Client: The target is a DUF2237 domain-containing protein from Planctomycetaceae bacterium TMED10, and the binder is a 64-residue minibinder.
Target: MAEQKNVLGGPLQVCCTSPMAGYYRDGSCRVAAGMEARNTLCAEVTEDFLEFTRLRGNDLITPNAELDFPGLKPGDRYCLCPRNWNEAFKAGVAPPVVLEATHLDTLESIDLDDLQAHAIDGKANIQ
Starting binder, the first parent sequence: PTLREQVEEILDEAEGLPLADRTPLYSELGRLYKANGIMPPPPNTPIMPDMFRDRLREYEAANQ

Folding the sequences together gives this model.
């Protein structure tokens, strides 16, 4: 499997293992081979973001056992769809971004400058 | 009906609803996937239909 890259051009780092983030639920915002990039943006969700996206039909707060999803709390990290992040960005409630854990393909949808303006230190705060 | 036919029927119904109303149908798909040994995709509306289809394609390719 080809090595996947973050938005800084380096190796894609782990987003979060508690809860287990990513399409494959392995902590990484990686892209499935041969499939379109979807859950590529590693964000540290905030109360304002979680409420914003819930009101738009993307409830990430409520546990859902049928989808093996424990629900998120403010401060948790998760692999978001770039579109959902961008909607929050336009509304002024975008959560912080962990650039080293955000897949390079996110740049197809979101300018690096916008991500960098919301960036946080990926290593000091993710465990 | 085949697994794919069951999945597509539920997804078609969900796509006819507002995003906020789809959760019961996505939960039904989660149950269907788990009953077939398939890990459901993580919540991320509105891309859930695409992710359910991606996961089914992976499953079908692995069982060729």
Every structure and every effect on binding discussed here is a computed estimate, a reasonable guess at best, and none has been measured.

Client: What's the likely effect of Pro43Tyr, Asn44Glu, Asp50Glu and Arg55Leu together? In the binder's loop, Pro43 rests on the target's Leu67 and Phe69 and its backbone hydrogen-bonds Tyr78, while Asn44 bonds Asn39 and Asn84. In helix 3, Asp50 forms a salt bridge with the target's Arg38, and Arg55 stacks against and hydrogen-bonds Tyr23.

Consultant: Likely a loss in binding, so the parent sequence stands. Tyr43 keeps its contacts and adds Leu60, and Glu44 bonds Asn58, Asn84 and the backbone of Cys81. But Glu50 loses the salt bridge, and Leu55 only touches Tyr23. Perhaps the lost polar contacts in helix 3 outweigh the loop's gains, though four swaps can't be separated.

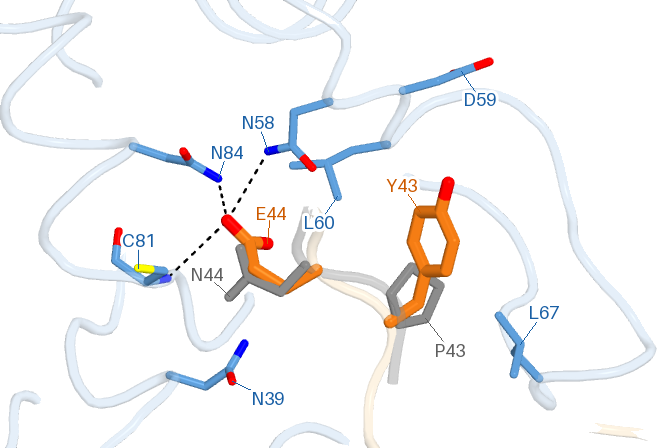
Close-up of Asn44Glu and Pro43Tyr, old side chains gray, new ones orange, and target residues Asn39, Asn58, Asp59, Leu60, Leu67, Cys81 and Asn84 blue. Throughout, dashed lines are the polar contacts of just the one model drawn; the text goes by what most predictions agree on, which may be fewer bonds.

Client: Could you kindly advise me whether Arg31Lys, Pro41Glu and Asp50Ser weaken or strengthen the binder's grip on the target? Arg31, in helix 2, lies along the target's Glu66. The backbone of loop residue Pro41 bonds Arg25, and Asp50 pairs with Arg38.

Consultant: They weaken it greatly, by prediction, and the parent sequence stays. The model finds no reliable placement for this variant, so there are no new contacts to read. One plausible factor is that serine has no charge with which to pair with Arg38.

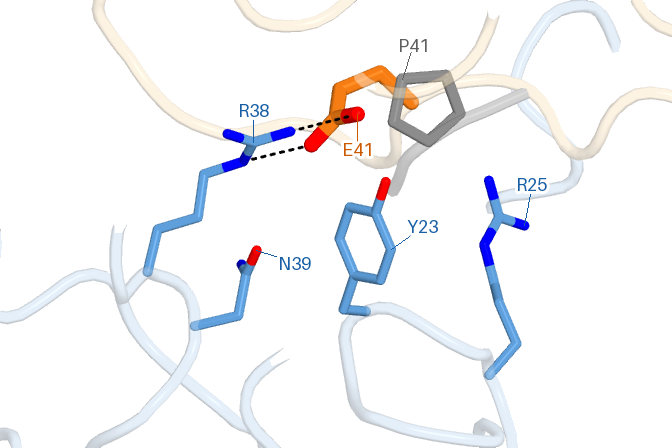
Close-up of Pro41Glu with target residues Tyr23, Arg25, Arg38 and Asn39.

Client: I would be grateful to learn whether the variant with Ser27Pro, Arg31Lys and Pro41Leu is expected to keep, gain or lose binding to the target. Ser27, in helix 2, hydrogen-bonds the target's Asn64 and sits against Glu66. Arg31 also meets Glu66, and Pro41's backbone bonds Arg25.

Consultant: Likely to lose binding, by a wide margin, so nothing is carried forward. Again the binder can't be placed with confidence. Proline inside a helix tends to disrupt it, which may matter here, but the three swaps arrive together.

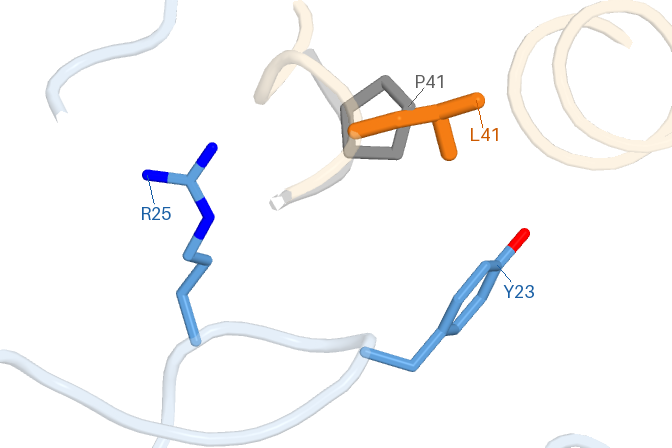
Close-up of Pro41Leu with target residues Tyr23 and Arg25.

Client: What's the likely effect of Thr23Val, Arg31Asn, Pro40Asp and Pro42Glu? Thr23, in helix 2, only grazes the target's Asn64, and Arg31 lies on Glu66. In the loop, Pro40 covers Leu67 while its backbone bonds Arg25, and Pro42 sits on Tyr23.

Consultant: Likely a large loss in binding, and the parent sequence is unchanged. No dependable complex is predicted. The two acids may suit this spot poorly, since they replace nonpolar prolines that rest on Leu67 and Tyr23.

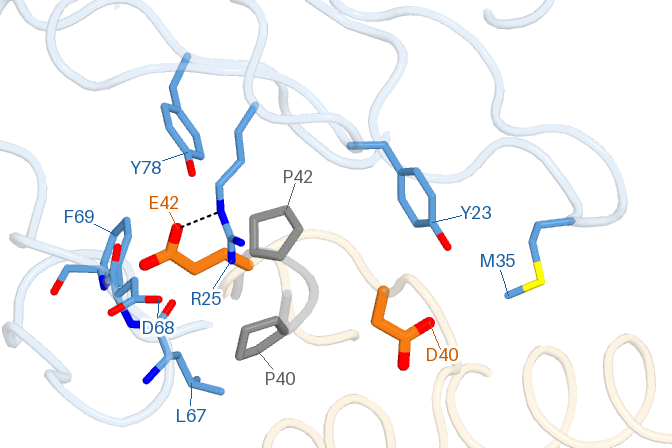
Close-up of Pro42Glu and Pro40Asp with target residues Tyr23, Arg25, Met35, Leu67, Asp68, Phe69 and Tyr78.

Client: Could you kindly advise me whether Leu19Gln, Lys34Arg, Pro46Asp and Met51Phe weaken or strengthen the grip? Leu19, in helix 2, skims the target's Arg56 and Gly57. Lys34, at that helix's end, bonds the backbone of Ala65, lies on Glu66 and pairs with Asp68. Loop residue Pro46 touches Arg83, and Met51, in helix 3, covers Tyr23.

Consultant: They strengthen it, by prediction, and all four swaps enter the parent sequence. Asp46 now forms a salt bridge with Arg83, and Phe51 reaches Asn39 as well as Tyr23. Arg34 keeps only the Ala65 bond, and Gln19 still just skims Gly57. The new charge pair at Arg83 is a reasonable explanation, though not an isolated one.

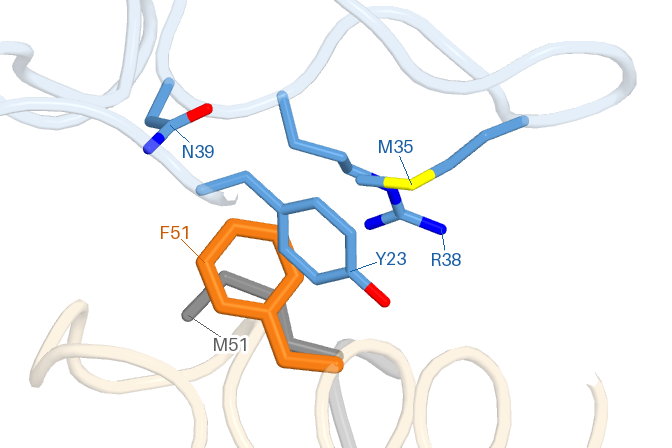
Close-up of Met51Phe with target residues Tyr23, Met35, Arg38 and Asn39.

Client: I would be grateful to learn whether Arg31Lys, Met39Pro and Phe51Met are expected to keep, gain or lose binding. In the current parent sequence, Arg31 forms a salt bridge with the target's Glu66, loop residue Met39 lies on Arg25, and Phe51 touches Tyr23 and Asn39.

Consultant: Likely to lose binding, and heavily, so the parent sequence stays. Lys31 still touches Glu66 but without the salt bridge, Pro39 holds nothing steadily, and Met51 keeps Tyr23 alone. Proline is smaller than methionine, which may leave Arg25 uncovered.

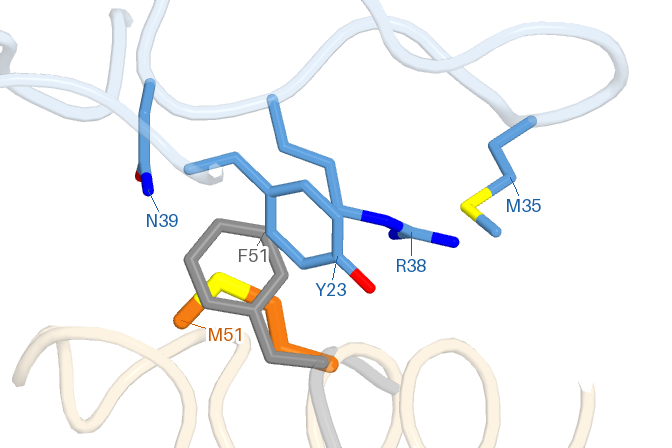
Close-up of Phe51Met with target residues Tyr23, Met35, Arg38 and Asn39.

Client: What's the likely effect of Ser27Glu, Asn44Leu and Phe51Trp? Ser27 bonds the target's Asn64 and meets Glu66, Asn44 bonds the backbone of Cys79 and Cys81, and Phe51 touches Tyr23 and Asn39.

Consultant: Likely a large loss in binding, with no change to the parent sequence. Trp51 keeps both of its neighbors, but Glu27 retains only Glu66, and Leu44 touches Asn39 with no hydrogen bonds. Glu27 beside Glu66 sets two negative charges together, a possible cause.

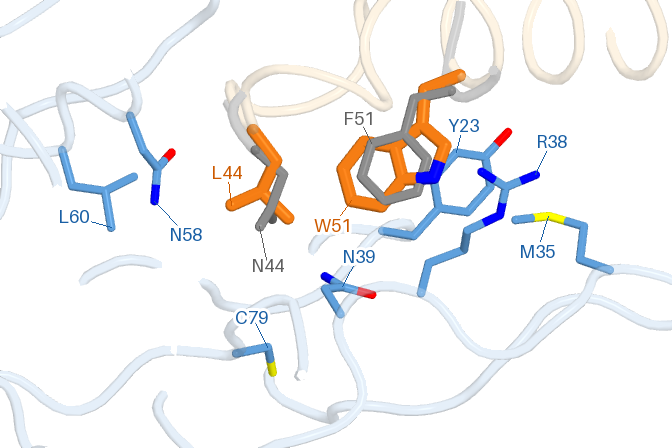
Close-up of Asn44Leu and Phe51Trp with target residues Tyr23, Met35, Arg38, Asn39, Asn58, Leu60 and Cys79.

Client: Could you kindly advise me whether Gln19Leu, Pro43Leu and Asn44Glu weaken or strengthen the grip? Gln19 skims the target's Gly57. Pro43 rests on Phe69 with its backbone bonded to Tyr78, and Asn44 bonds the backbone of Cys79 and Cys81.

Consultant: They strengthen it, by prediction, and the parent sequence takes on all three. Leu19 sits more firmly on Gly57, and Leu43 keeps Phe69 and the Tyr78 bond. Glu44 lies on Leu80 and Cys81, bonding Asn84 and the backbone of Cys81. Glutamate's longer polar side chain may help, but it also appears in the first, weaker variant, so it can't take sole credit.

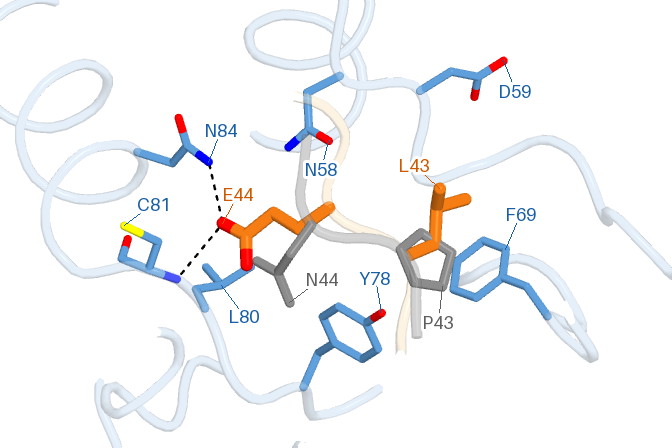
Close-up of Asn44Glu and Pro43Leu with target residues Asn58, Asp59, Phe69, Tyr78, Leu80, Cys81 and Asn84.

Client: I would be grateful to learn whether Tyr26Asp, Arg34Lys and Arg55Met are expected to keep, gain or lose binding. Tyr26, in helix 2, lightly meets the target's Leu67. Arg34 makes only faint contact with Ala65, Glu66 and Asp68, and Arg55 stacks on and bonds Tyr23, with Arg25 close by.

Consultant: Likely to lose binding, by a wide margin, so the parent sequence holds. Lys34 actually gains a salt bridge with Asp68 and bonds to the backbone of Ala65 and Glu66. Asp26 still meets Leu67 only faintly, and Met55 touches Tyr23 without hydrogen bonds. Methionine's nonpolar side chain can't replace arginine's bonds, which may be part of the loss.

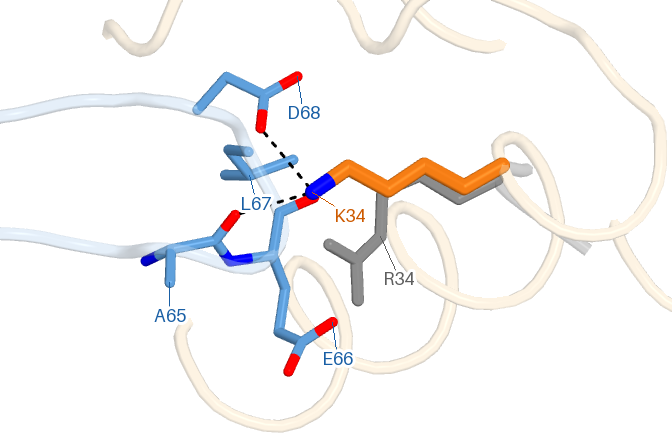
Close-up of Arg34Lys with target residues Ala65, Glu66, Leu67 and Asp68.

Client: What's the likely effect of Pro42Met, Glu44Met, Phe51Asp and Arg55Gln? Pro42 and Arg55 both lie on the target's Tyr23, Arg55 with hydrogen bonds. Phe51 touches Tyr23, Arg38 and Asn39, and Glu44 holds Leu80, Cys81 and Asn84.

Consultant: Likely a large loss in binding, and the parent sequence stays. Met42 shifts to Tyr78 and Cys79, while Met44 touches Tyr78 and Leu80 without hydrogen bonds. Asp51 pairs with Arg38 and bonds Asn39 but leaves Tyr23, which Gln55 touches without bonding. The thinner cover over aromatic Tyr23 is a likely weakness.

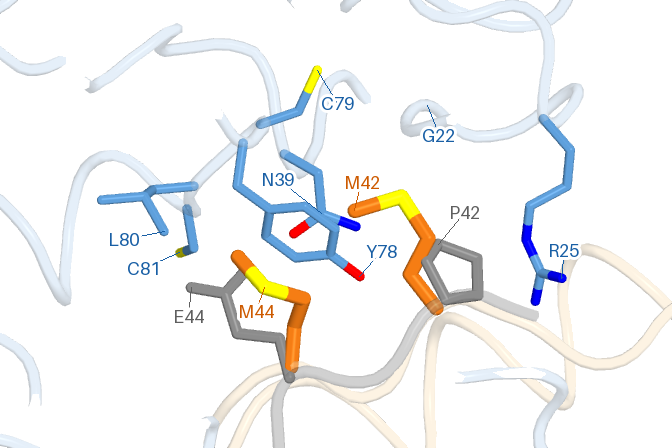
Close-up of Glu44Met and Pro42Met with target residues Gly22, Arg25, Asn39, Tyr78, Cys79, Leu80 and Cys81.

Client: Could you kindly advise me whether Leu43Lys, Glu44Asn and Glu58Tyr weaken or strengthen the grip? Leu43 rests on the target's Phe69 with its backbone bonded to Tyr78, and Glu44 holds Leu80, Cys81 and Asn84. Glu58, late in helix 3, bonds Tyr23 and Tyr24 and touches Met35.

Consultant: They weaken it, by prediction, and none is adopted. Lys43 keeps its contacts and adds Leu67 and a bond to the backbone of Asp59. Asn44 makes only faint contacts, and Tyr58 finds no stable partner. Asp50 and Asp54 also lose their salt bridges with Arg38. The loss of those charge pairs may explain the result.

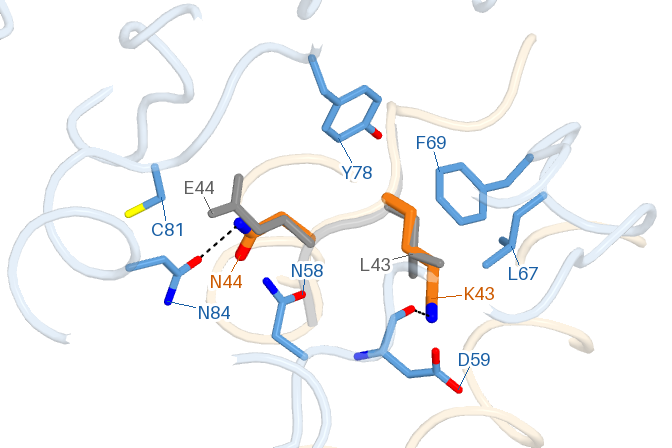
Close-up of Leu43Lys and Glu44Asn with target residues Asn58, Asp59, Leu67, Phe69, Tyr78, Cys81 and Asn84.

Client: I would be grateful to learn whether Arg31His, Pro42Ala and Asp50Gly are expected to keep, gain or lose binding. Arg31 lies on the target's Glu66, Pro42 on Tyr23, and Asp50 pairs with Arg38.

Consultant: Likely to lose binding, and heavily, so the parent sequence is kept. His31 holds Glu66 and even hydrogen-bonds it. Ala42 has only faint contacts, with Gly22, Arg25, Asn39 and Tyr78, and Gly50 merely grazes Arg38. Glycine has no side chain to carry a charge, so the lost pairing is a fair suspect.

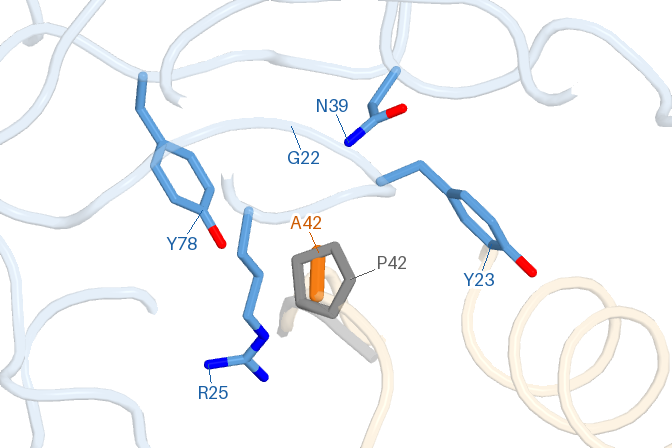
Close-up of Pro42Ala with target residues Gly22, Tyr23, Arg25, Asn39 and Tyr78.

Client: What's the likely effect of Gly30Ser, Leu43Phe and Ile47Met? Gly30, in helix 2, faintly meets the target's Glu66 and Leu67. Leu43 rests on Phe69 with its backbone bonded to Tyr78, and Ile47, at the start of helix 3, sits on Cys81.

Consultant: Likely a loss in binding, with the parent sequence unchanged. Yet Ser30 bonds the backbone of Glu66, Phe43 adds Leu60 and Leu67, and Met47 adds Arg38. Pro40 and Met48 do let go of Leu67, but the contacts as a whole don't explain the result.

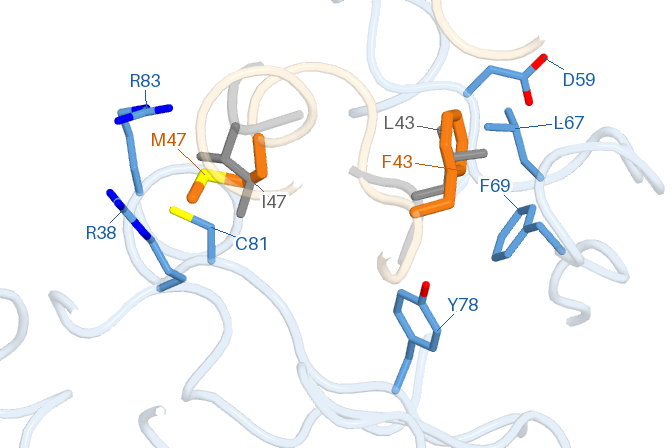
Close-up of Leu43Phe and Ile47Met with target residues Arg38, Asp59, Leu67, Phe69, Tyr78, Cys81 and Arg83.

Client: Could you kindly advise me whether Leu19Thr, Gly30Ala and Phe51Met weaken or strengthen the grip? Leu19 sits on the target's Gly57, Gly30 faintly meets Glu66 and Leu67, and Phe51 touches Tyr23, Arg38 and Asn39.

Consultant: They weaken it greatly, by prediction, so the parent sequence stays. Thr19 keeps Gly57, Ala30 settles more closely on Glu66 and Leu67, and Met51 keeps only Tyr23. These modest changes don't account for so large a drop.

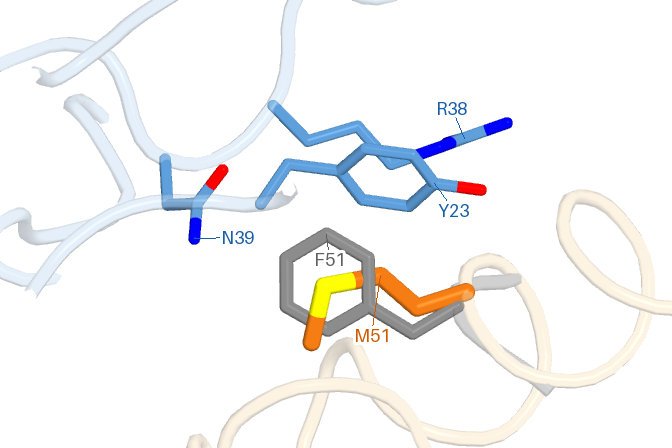
Close-up of Phe51Met with target residues Tyr23, Arg38 and Asn39.

Client: I would be grateful to learn whether Leu43Ile, Asp46Gly, Asp54Lys and Glu58Tyr are expected to keep, gain or lose binding. Leu43 rests on the target's Phe69, and Asp46 bonds Asn84. Asp54, in helix 3, touches Tyr23 and Met35 and pairs with Arg38, while Glu58 bonds Tyr23 and Tyr24.

Consultant: Likely to lose binding, by a wide margin, and nothing is carried forward. Ile43 keeps its place and adds Leu67, but Gly46 and Tyr58 have no stable contacts. Lys54 finds Ala32 and the backbone of Ala33, yet gives up the Arg38 pair. A positive charge in place of a negative one near Arg38 is a likely problem.

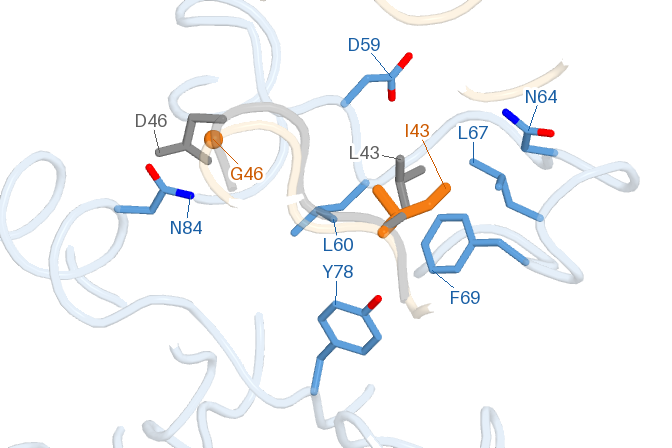
Close-up of Leu43Ile and Asp46Gly with target residues Asp59, Leu60, Asn64, Leu67, Phe69, Tyr78 and Asn84.

Client: What's the likely effect of Glu44Val, Asp54Val and Arg55Thr? Glu44 holds the target's Leu80, Cys81 and Asn84, Asp54 pairs with Arg38 and touches Tyr23 and Met35, and Arg55 stacks on and bonds Tyr23.

Consultant: Likely a loss in binding, so the parent sequence stands. Val44 has only faint contacts, and Val54 keeps Tyr23 alone. Thr55 still hydrogen-bonds Tyr23 but no longer stacks on it. Valine can neither pair with Arg38 nor replace glutamate's hydrogen bonds, which fits the drop.

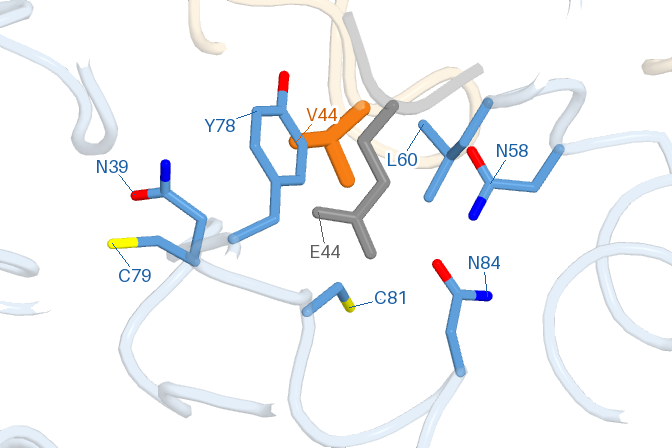
Close-up of Glu44Val with target residues Asn39, Asn58, Leu60, Tyr78, Cys79, Cys81 and Asn84.

Client: Could you kindly advise me whether Arg34Lys, Phe51Met and Arg57Ser weaken or strengthen the grip? Arg34 faintly meets the target's Ala65, Glu66 and Asp68. Phe51 touches Tyr23, Arg38 and Asn39, and Arg57, in helix 3, lies on Met35.

Consultant: They strengthen it, by prediction, and all three join the parent sequence. Lys34 pairs with Asp68, lies on Glu66 and bonds the backbone of Ala65 and Glu66. Met51 keeps Tyr23, and Ser57 hardly meets Met35. The charge pair with Asp68 may help, although Arg34Lys also occurs in a much weaker variant.

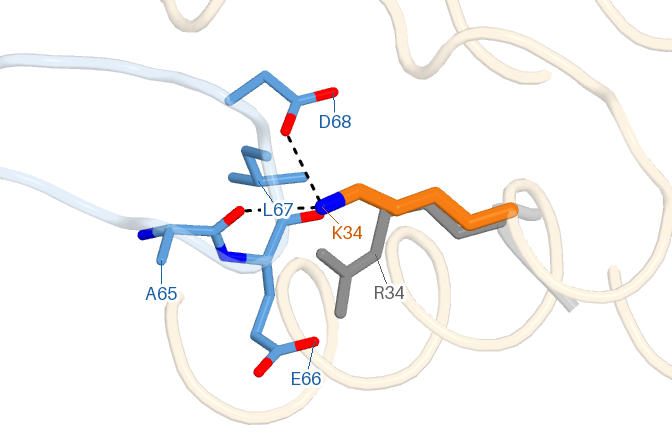
Close-up of Arg34Lys with target residues Ala65, Glu66, Leu67 and Asp68.

Client: I would be grateful to learn whether Lys34Ile, Phe52Ala and Arg55Pro are expected to keep, gain or lose binding. Lys34 pairs with the target's Asp68 and bonds the backbone of Ala65 and Glu66. Phe52, in helix 3, lightly meets Leu67, and Arg55 stacks on and bonds Tyr23.

Consultant: Likely to lose binding, and heavily, so the parent sequence stays as it is. The model offers no trustworthy placement. Isoleucine can't form a charge pair with Asp68, which may contribute, but the swaps can't be told apart.

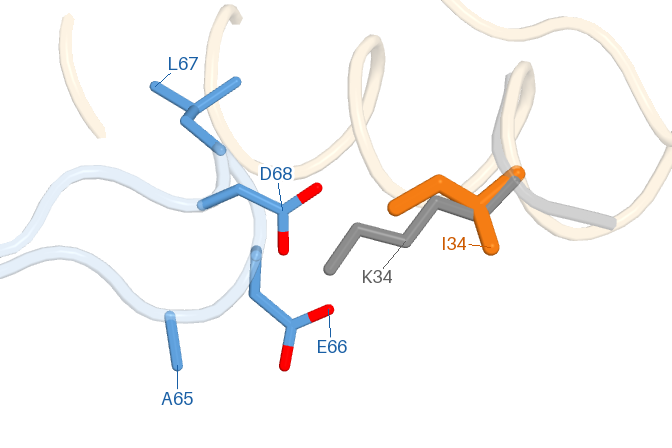
Close-up of Lys34Ile, laid onto the earlier design's pose, with target residues Ala65, Glu66, Leu67 and Asp68.

Client: Which sequence is best overall, and what does this target want from a binder?

Consultant: The best is the last parent sequence, predicted to bind far better than the starting design. It differs by Pro43Leu, Asn44Glu, Pro46Asp and Arg57Ser.
Final binder: PTLREQVEEILDEAEGLPLADRTPLYSELGRLYKANGIMPPPLETDIMPDMFRDRLSEYEAANQ

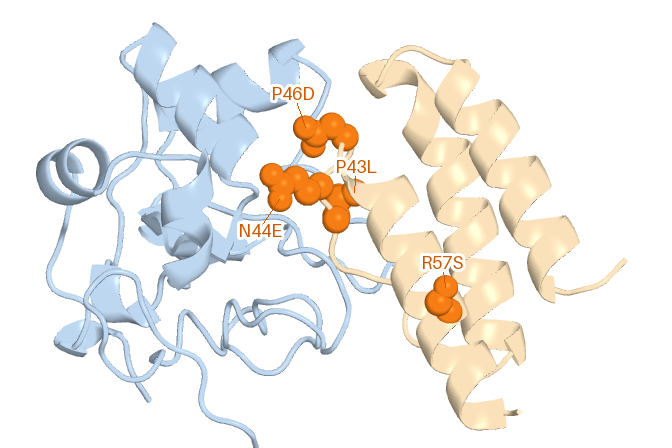
The whole final complex, target pale blue and binder pale orange, with the side chains that differ from the start shown as orange spheres.

Consultant: The predictions favor three groups of contacts, though swaps made together leave each lesson tentative.

In helix 3, acids at 50 and 54 suit the target's Arg38, and neutral or positive replacements there appear only in weaker variants. Arg55 and Glu58 hydrogen-bond Tyr23, while position 51 wants a sizeable nonpolar side chain against it: both Met and Phe occur in improved designs.

In the loop, the prolines at 40 to 42 are best left alone. Position 43 favors a nonpolar side chain, with Leu the one in the best design, although bulkier or branched ones keep the contacts without a predicted gain. Glu44 suits Cys81 and Asn84, and Asp46 suits Arg83 and Asn84.

In helix 2, Ser27 and Arg31 serve Asn64 and Glu66, and Lys34 suits Asp68, though Arg34 also appears in improved designs.

What to avoid, on these predictions, is proline within the helices, an acid beside Glu66, a positive charge at 54 facing Arg38, and tyrosine at 58, which twice finds no stable contact.